# A nanobody against an alphaproteobacterial 2Fe-2S ferredoxin

The starting design is a nanobody that sits against an acidic helix and neighbouring loops of a 2Fe-2S ferredoxin from Alphaproteobacteria. Nothing here was made or measured: all structures and binding effects are computed.

Target: MPSVIFVKRDGSEVTIEADAGLSVMEIGRDNGIGLEGTCGGSLSCATCHVVVDEAWVEKTGAPSADEEDMLDLAFGLEDTSRLGCQIKMTDDLDGLKLRLPDDD

Starting nanobody: QVKLQQSGGGLVQPGGSLRLSCAASESILRRYAAGWYRQAPGNQRELVATISVRLRIKYADSVKGRFTISRDNAKNTVYLQMNNLEPGDTAVYYCNLAQYTRDGDLIEYWGQGTQVTVSS

In silico complex, binder last:
């Protein structure tokens, strides 16, 4: 079962094991790490905004044009930002590391 | 309250150039996506160009190659350089800053509008 590492806003790390096929948004939302997903992954919000660790950017792939359009409006946008609903866990992403964007 | 002050419009002949400026009254530009929109009489407001915080730029097909959007975060100013202007570019141009909050609410600011007229 692959695992994902969330770095919370206070700097603490939480490792969550999750079935392949779940999105980062679903995993984070369901495990209380402070990640939301108000639109349920329909690309009409940016509440599942995560920052992918640079070591993992290539493996998570490029965002679609629709994801990039929504990301352009996200609070705290960074170079490796993604919408967590668009990253699906696979066995190749075991150990995926990402963090929540900084607070105001 | 944040205000966007636009400048730089006017009357120009076809083939001419204009540069529009949009200055924010507070130091907020670095946190917002910026854009230029235009509206001709009787038409809906349409997107002209956007530039994100990460400098990702989009243009309407009708202006690609002729218009250039840029931002100067130190001066809190967004620019639109318009070259090779055509009569179809005649419109009121509006600058916009936009961002979703962490809670998913959209915050927008709009400039007052600047008339651009391209006539032979």
């Amino acid at each position: 079962m692959p695992s994902v590492i969330f770095v919370k806003r206070d700097g603490s790390e939480v490792t969550i094991e999750a079935d392949a096929g779940l999105s980062v948004m679903e995993i984070g939302r369901d495990n209380g790490i402070g990640l939301e997903g108000t639109c349920g992954g329909s690309l009409s919000c940016a509440t599942c905004h995560v920052v992918v660790d640079e070591a993992w950017v290539e493996k998570t792939g490029a965002p679609s044009a629709d994801e990039e359009d929504m990301l352009d409006l996200a609070f705290g946008l960074e170079d490796t930002s993604r919408l967590g609903c668009q990253i699906k866990m696979t066995d190749d992403l075991d150990g995926l590391k990402l963090r929540l964007p900084d607070d105001d | 309250q944040v205000k966007l002050q636009q400048s730089g419009g006017g009357l120009v002949q076809p083939g001419g150039s204009l540069r529009l400026s949009c200055a924010a009254s507070e130091s907020i530009l670095r946190r917002y996506a910026a854009g230029w929109y235009r509206q001709a009489p009787g038409n809906q407001r349409e997107l002209v160009a956007t530039i994100s915080v990460r400098l990702r730029i989009k243009y309407a097909d009708s202006v690609k190659g002729r218009f250039t959007i840029s931002r100067d975060n130190a001066k809190n100013t967004v620019y639109l350089q318009m070259n090779n202007l055509e009569p179809g570019d005649t419109a009121v141009y509006y600058c916009n800053l936009a961002q979703y909050t962490r809670d998913g609410d959209l915050i927008e600011y709009w400039g007052q509008g600047t008339q651009v007229t391209v006539s032979s």

Numbering runs sequentially along each chain, without an antibody scheme. In CDR2, Arg56 and Lys58 pair with the helix's carboxylates, Ser52 rests on target Asp72, and Arg54 lies along target residues 77–79. In CDR3, Gln99 meets target Phe75, while Tyr100 covers target Met70 and Leu73 and makes backbone-to-backbone hydrogen bonds with Leu73 and Phe75.

Each mutant is built on and compared with the incumbent, the best design so far.

## 1. Position 58

The mutant has arginine in place of Lys58, which forms a salt bridge with target Asp69. The predicted effect is negative, and no reliable binding geometry emerges. The charge is conserved, so arginine's broader tip may be a poorer fit.

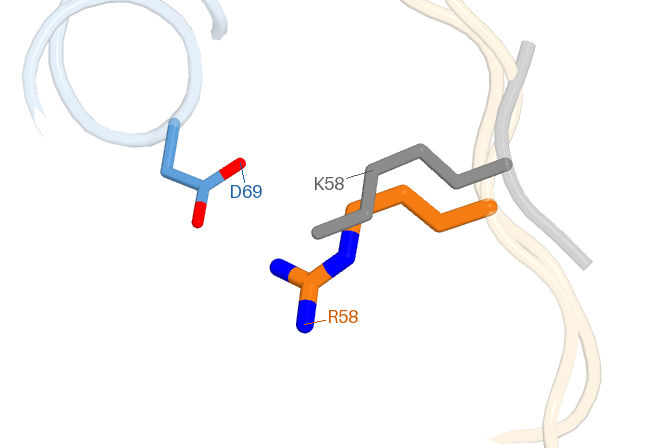
Arginine in place of Lys58 near Asp69, with the old side chain gray, the new one orange and target residues blue. Each close-up shows one of several predicted models, with close polar atoms joined by dashes; a bond that most other predictions lack is treated as absent in the text.

## 2. Position 56

Lysine goes in place of Arg56, which forms salt bridges with target Glu68, Asp69 and Asp72. This is predicted to destabilize the complex severely, leaving its arrangement uncertain. Lysine's single amino group probably cannot span several carboxylates as arginine's guanidinium does.

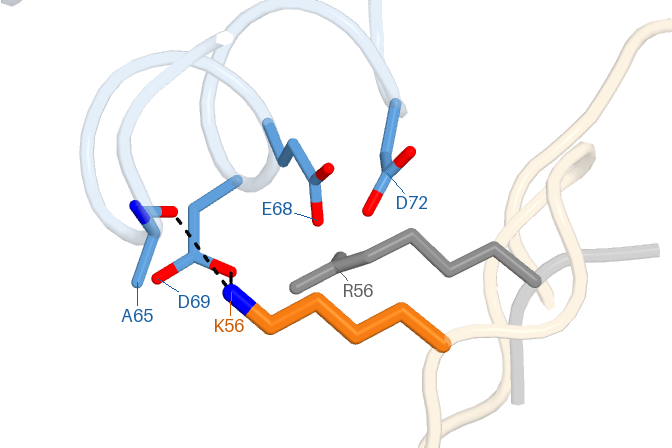
Lysine in place of Arg56, with target Ala65, Glu68, Asp69 and Asp72.

## 3. Positions 52 and 103

Aspartate in place of Ser52, which touches target Asp72, comes with valine in place of binder Asp103, which lies near the like-charged target Glu36. The predicted loss is large, and the nanobody cannot be placed reliably. Repulsion between Asp52 and Asp72 is plausible, but the replacements are not separated here.

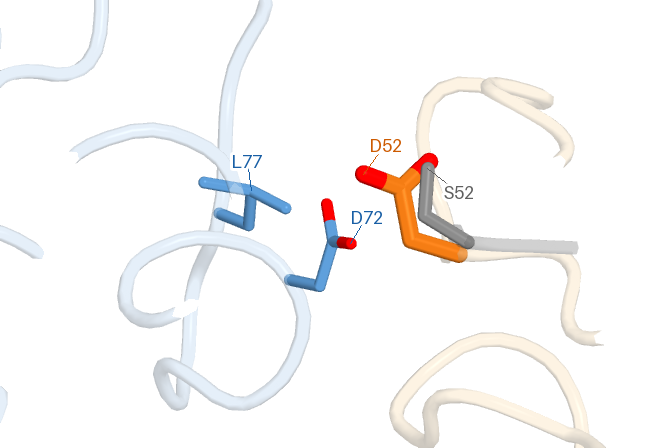
Aspartate in place of Ser52, with target Asp72 and Leu77.

## 4. Positions 33 and 56

This mutant has valine in place of CDR1's Ala33, which only grazes target Asp72 and Leu73, and lysine in place of the salt-bridging Arg56. The pair is predicted to be very harmful and gives no dependable structure. Lys56 alone does comparable damage, so little can be said about valine.

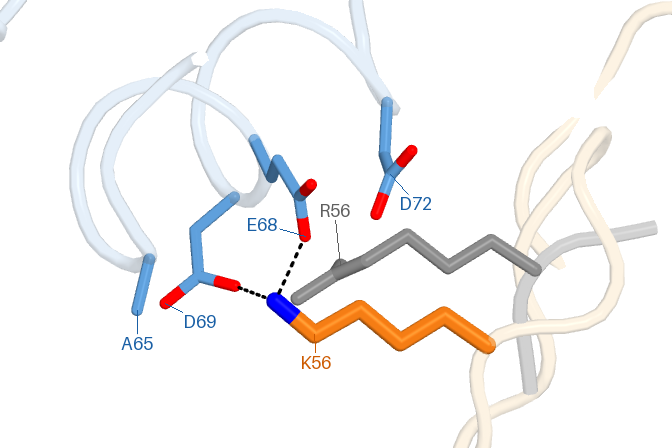
Lysine in place of Arg56, beside target Ala65, Glu68, Asp69 and Asp72.

## 5. Position 33

Tyrosine in place of Ala33 puts a large ring where a methyl group just reaches target Asp72 and Leu73. The modelled interface deteriorates, and its geometry is unresolved. The ring may be too bulky for the gap.

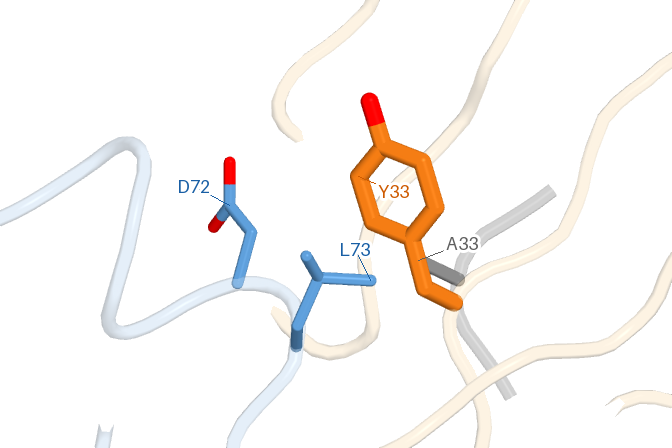
Tyrosine in place of Ala33, with target Asp72 and Leu73.

## 6. Position 103

The replacement is tyrosine in place of binder Asp103, the CDR3 acid near target Glu36. The predicted effect is positive, and the mutant becomes the incumbent. Tyrosine rests against Glu36, so the gain likely comes from trading charge repulsion for modest contact.

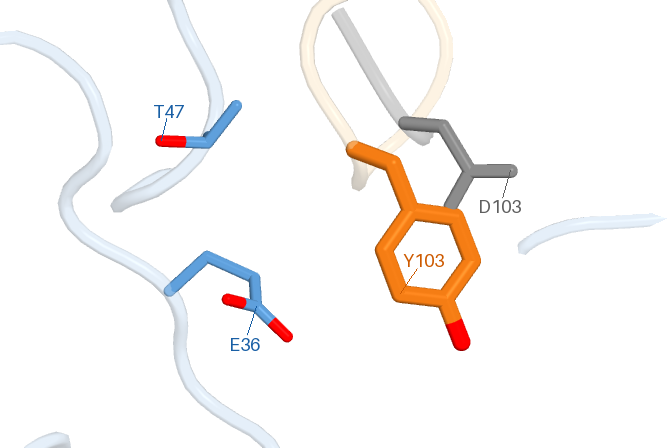
Tyrosine in place of binder Asp103, with target Glu36 and Thr47.

## 7. Position 101

Arginine goes in place of Thr101, a CDR3 residue in marginal contact with target Thr47 and Phe75. A large predicted loss follows, with no trustworthy placement to explain it. A long, charged side chain might disturb the backbone pairing of neighbouring Tyr100.

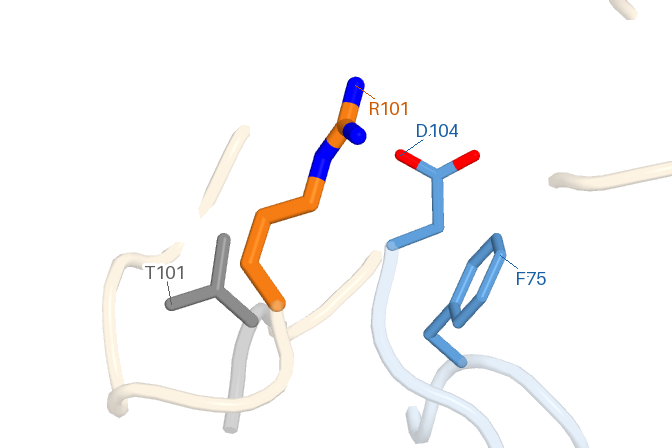
Arginine in place of Thr101, with target Phe75 and Asp104.

## 8. Position 33

This mutant carries leucine in place of Ala33, still only brushing target Asp72 and Leu73. It is predicted to stabilize the complex and takes over as the incumbent, keeping Tyr103. Leucine presses against both target residues, apparently filling space that alanine leaves empty.

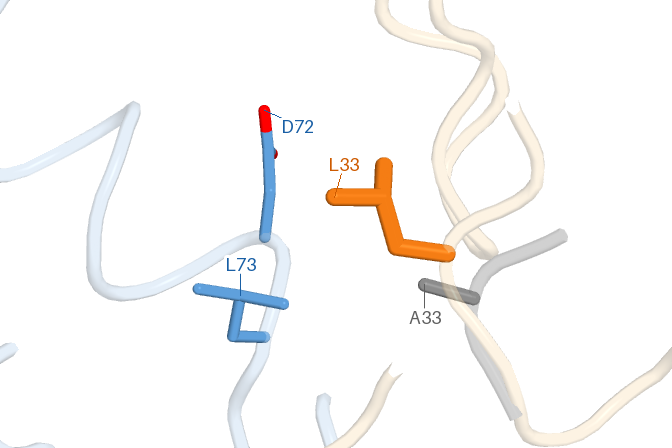
Leucine in place of Ala33, with target Asp72 and Leu73.

## 9. Positions 33 and 52

Tyrosine goes in place of both Leu33, which contacts target Asp72 and Leu73, and Ser52, which also contacts Asp72. The predicted effect is strongly negative, and the binding mode is uncertain. Two rings converging on one residue could crowd the site.

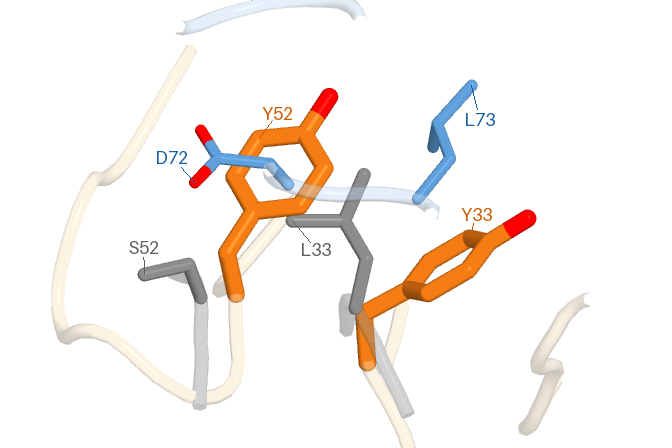
Tyrosines in place of Leu33 and Ser52, with target Asp72 and Leu73.

## 10. Position 33

Proline in place of Leu33 changes the side chain lying against target Asp72 and Leu73. The modelled interface deteriorates sharply. Proline keeps the Leu73 contact but loses Asp72, probably for lack of reach, and it may also strain the backbone.

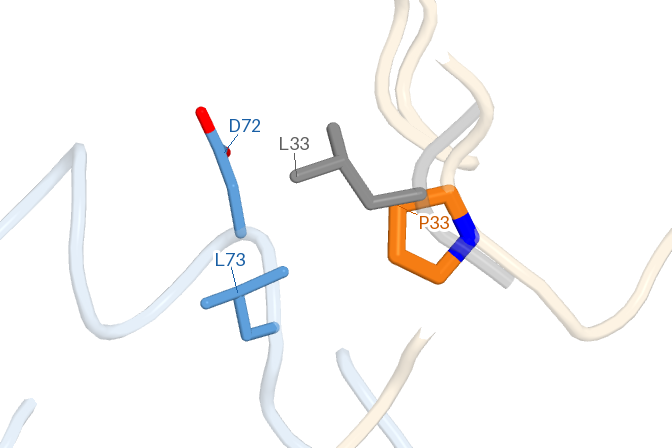
Proline in place of Leu33, with target Asp72 and Leu73.

## 11. Position 33

Isoleucine in place of Leu33 sets an isomer opposite target Asp72 and Leu73. It is predicted to be very harmful, and no credible arrangement results. Isoleucine branches closer to the backbone, which suggests that shape matters here beyond size and hydrophobicity.

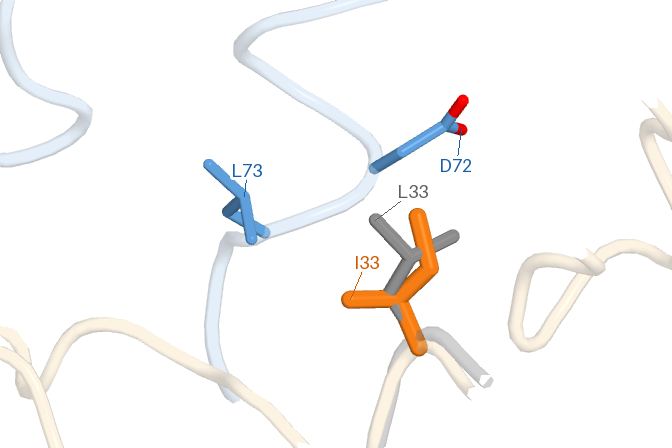
Isoleucine in place of Leu33, with target Asp72 and Leu73.

## 12. Positions 33 and 98

Tyrosine in place of Leu33, the partner of target Asp72 and Leu73, joins methionine in place of CDR3's Ala98, which skims Leu73. Together they bring a large predicted loss. Tyr33 keeps both contacts and Met98 meets Leu73, while binder Arg54 gains a salt bridge to Asp72 but loses its hydrogen bond to the target's Asp79 backbone. The added bulk may shift the fit.

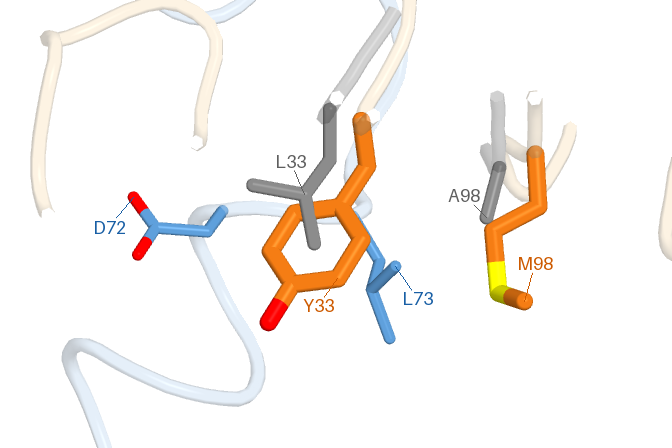
Tyrosine in place of Leu33 and methionine in place of Ala98, with target Asp72 and Leu73.

## 13. Positions 52 and 103

The mutant has threonine in place of Ser52, beside target Asp72, and phenylalanine in place of Tyr103, which in the incumbent only lightly touches target Glu36, Thr38 and Thr47. These are predicted to destabilize the complex greatly. Thr52 still meets Asp72 and Phe103 lies on Glu36, but binder Arg54 loses its bond to the target's Asp79 backbone. Either the added methyl or the missing hydroxyl could be responsible.

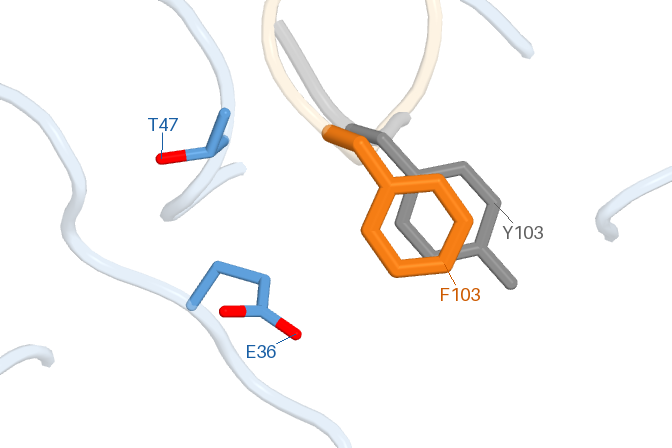
Phenylalanine in place of Tyr103, with target Glu36 and Thr47.

## 14. Position 53

Tyrosine goes in place of Val53, a CDR2 residue at the fringe of target Leu77. The predicted effect is negative. The ring makes no better contact, and binder Arg54 loses its hydrogen bond to the target's Glu78 backbone, which may account for the loss.

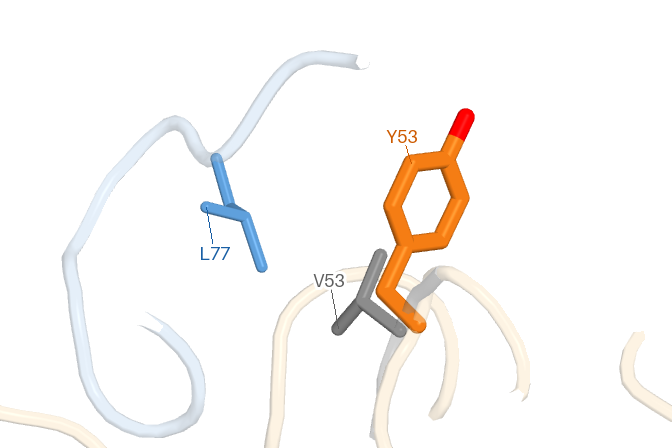
Tyrosine in place of Val53, with target Leu77.

## 15. Position 52

Aspartate in place of Ser52, against target Asp72, now appears alone. It is predicted to be harmful. Asp52 touches target Asp72 and Leu77, bringing two negative charges together. Binder Arg54 gains a salt bridge to Asp72 but gives up its bonds to the target's Glu78 and Asp79 backbone, as though drawn toward the acid pair.

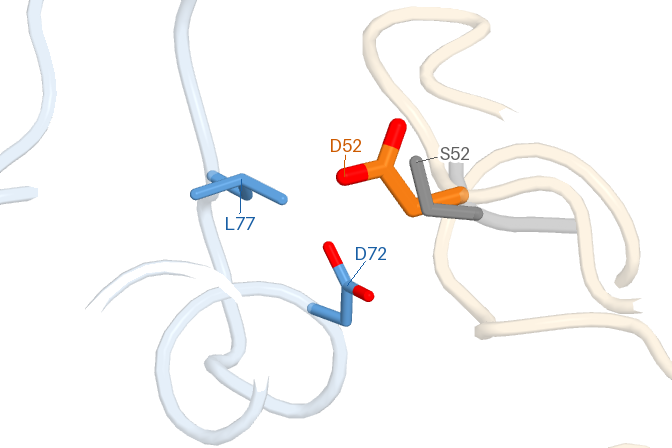
Aspartate in place of Ser52, beside target Asp72 and Leu77.

## 16. Positions 98 and 99

Tyrosine goes in place of both Ala98, just within reach of target Leu73, and Gln99, which lies on target Phe75. The predicted loss is large, and the complex is poorly defined. Adjacent rings may overfill the space beside binder Tyr100, though neither is tested alone.

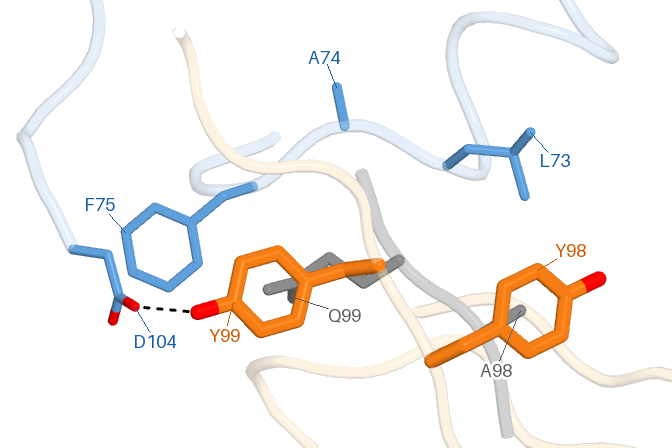
Tyrosines in place of Ala98 and Gln99, with target Leu73, Ala74, Phe75 and Asp104.

## 17. Positions 102 and 104

Serine goes in place of Arg102, which forms a salt bridge with target Asp103 but also abuts the like-charged target Arg9. Histidine goes in place of Gly104, which scarcely reaches target Thr47. The modelled interface improves, making this mutant the incumbent. Ser102 hydrogen-bonds to both the side chain and backbone of target Asp104. His104 bonds to the target's Ser44 backbone and rests on Cys45 and Thr47. Relieved repulsion and new contacts may both contribute, but their shares are unknown.

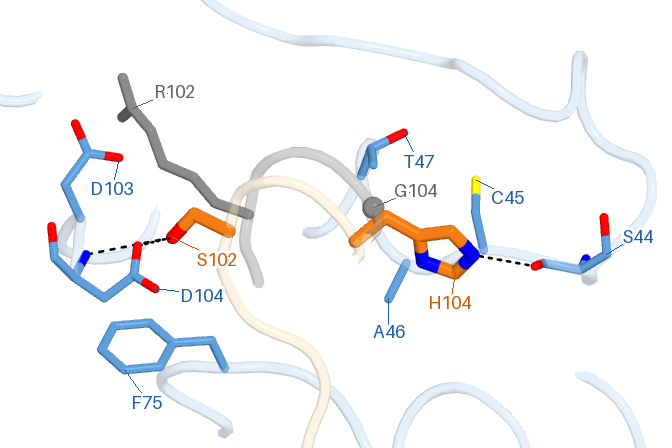
Serine in place of Arg102 and histidine in place of Gly104, with target Ser44, Cys45, Ala46, Thr47, Phe75, Asp103 and Asp104.

## The resulting design

The best design overall carries Leu33, Ser102, Tyr103 and His104. Its predicted gain over the start is large, although confidence in the modelled interface is only moderate.

Final nanobody: QVKLQQSGGGLVQPGGSLRLSCAASESILRRYLAGWYRQAPGNQRELVATISVRLRIKYADSVKGRFTISRDNAKNTVYLQMNNLEPGDTAVYYCNLAQYTSYHDLIEYWGQGTQVTVSS

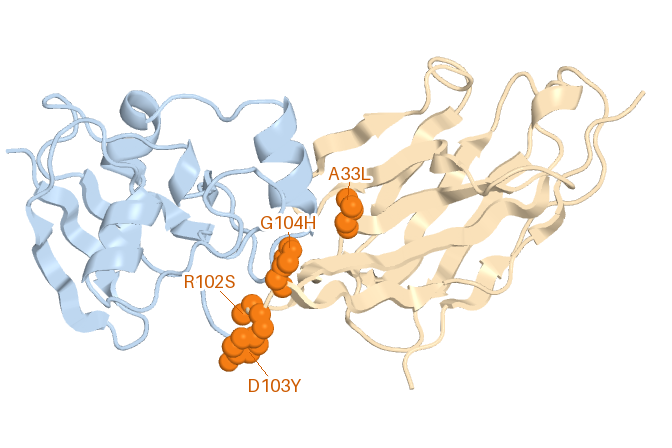
The whole complex, with the target pale blue, the binder pale orange and side chains that differ from the start as orange spheres.

## What this target wants

The predictions favor positive charge facing the target's acidic helix, specifically arginine at binder position 56 and lysine at 58. Swapping either for the other is unfavorable. Binder Arg54 should keep its hydrogen bonds to the target's Glu78 and Asp79 backbone, since several weaker mutants lose one or both.

Against target Asp72 and Leu73, the models prefer leucine at binder position 33 and a small, neutral serine at 52. Binder Gln99 and Tyr100 hold the patch formed by target Met70, Leu73 and Phe75, although Tyr100 is never varied. Further along CDR3, the predictions favor tyrosine over an acid at 103, and Ser102 together with His104 for hydrogen bonding to the target's loops.

They argue against acids near target Asp72 or Glu36, against isoleucine, proline or tyrosine at 33, and against tyrosine at 53 or arginine at 101. Added bulk at 52, 98 and 99 also fares poorly, though only combinations are tried.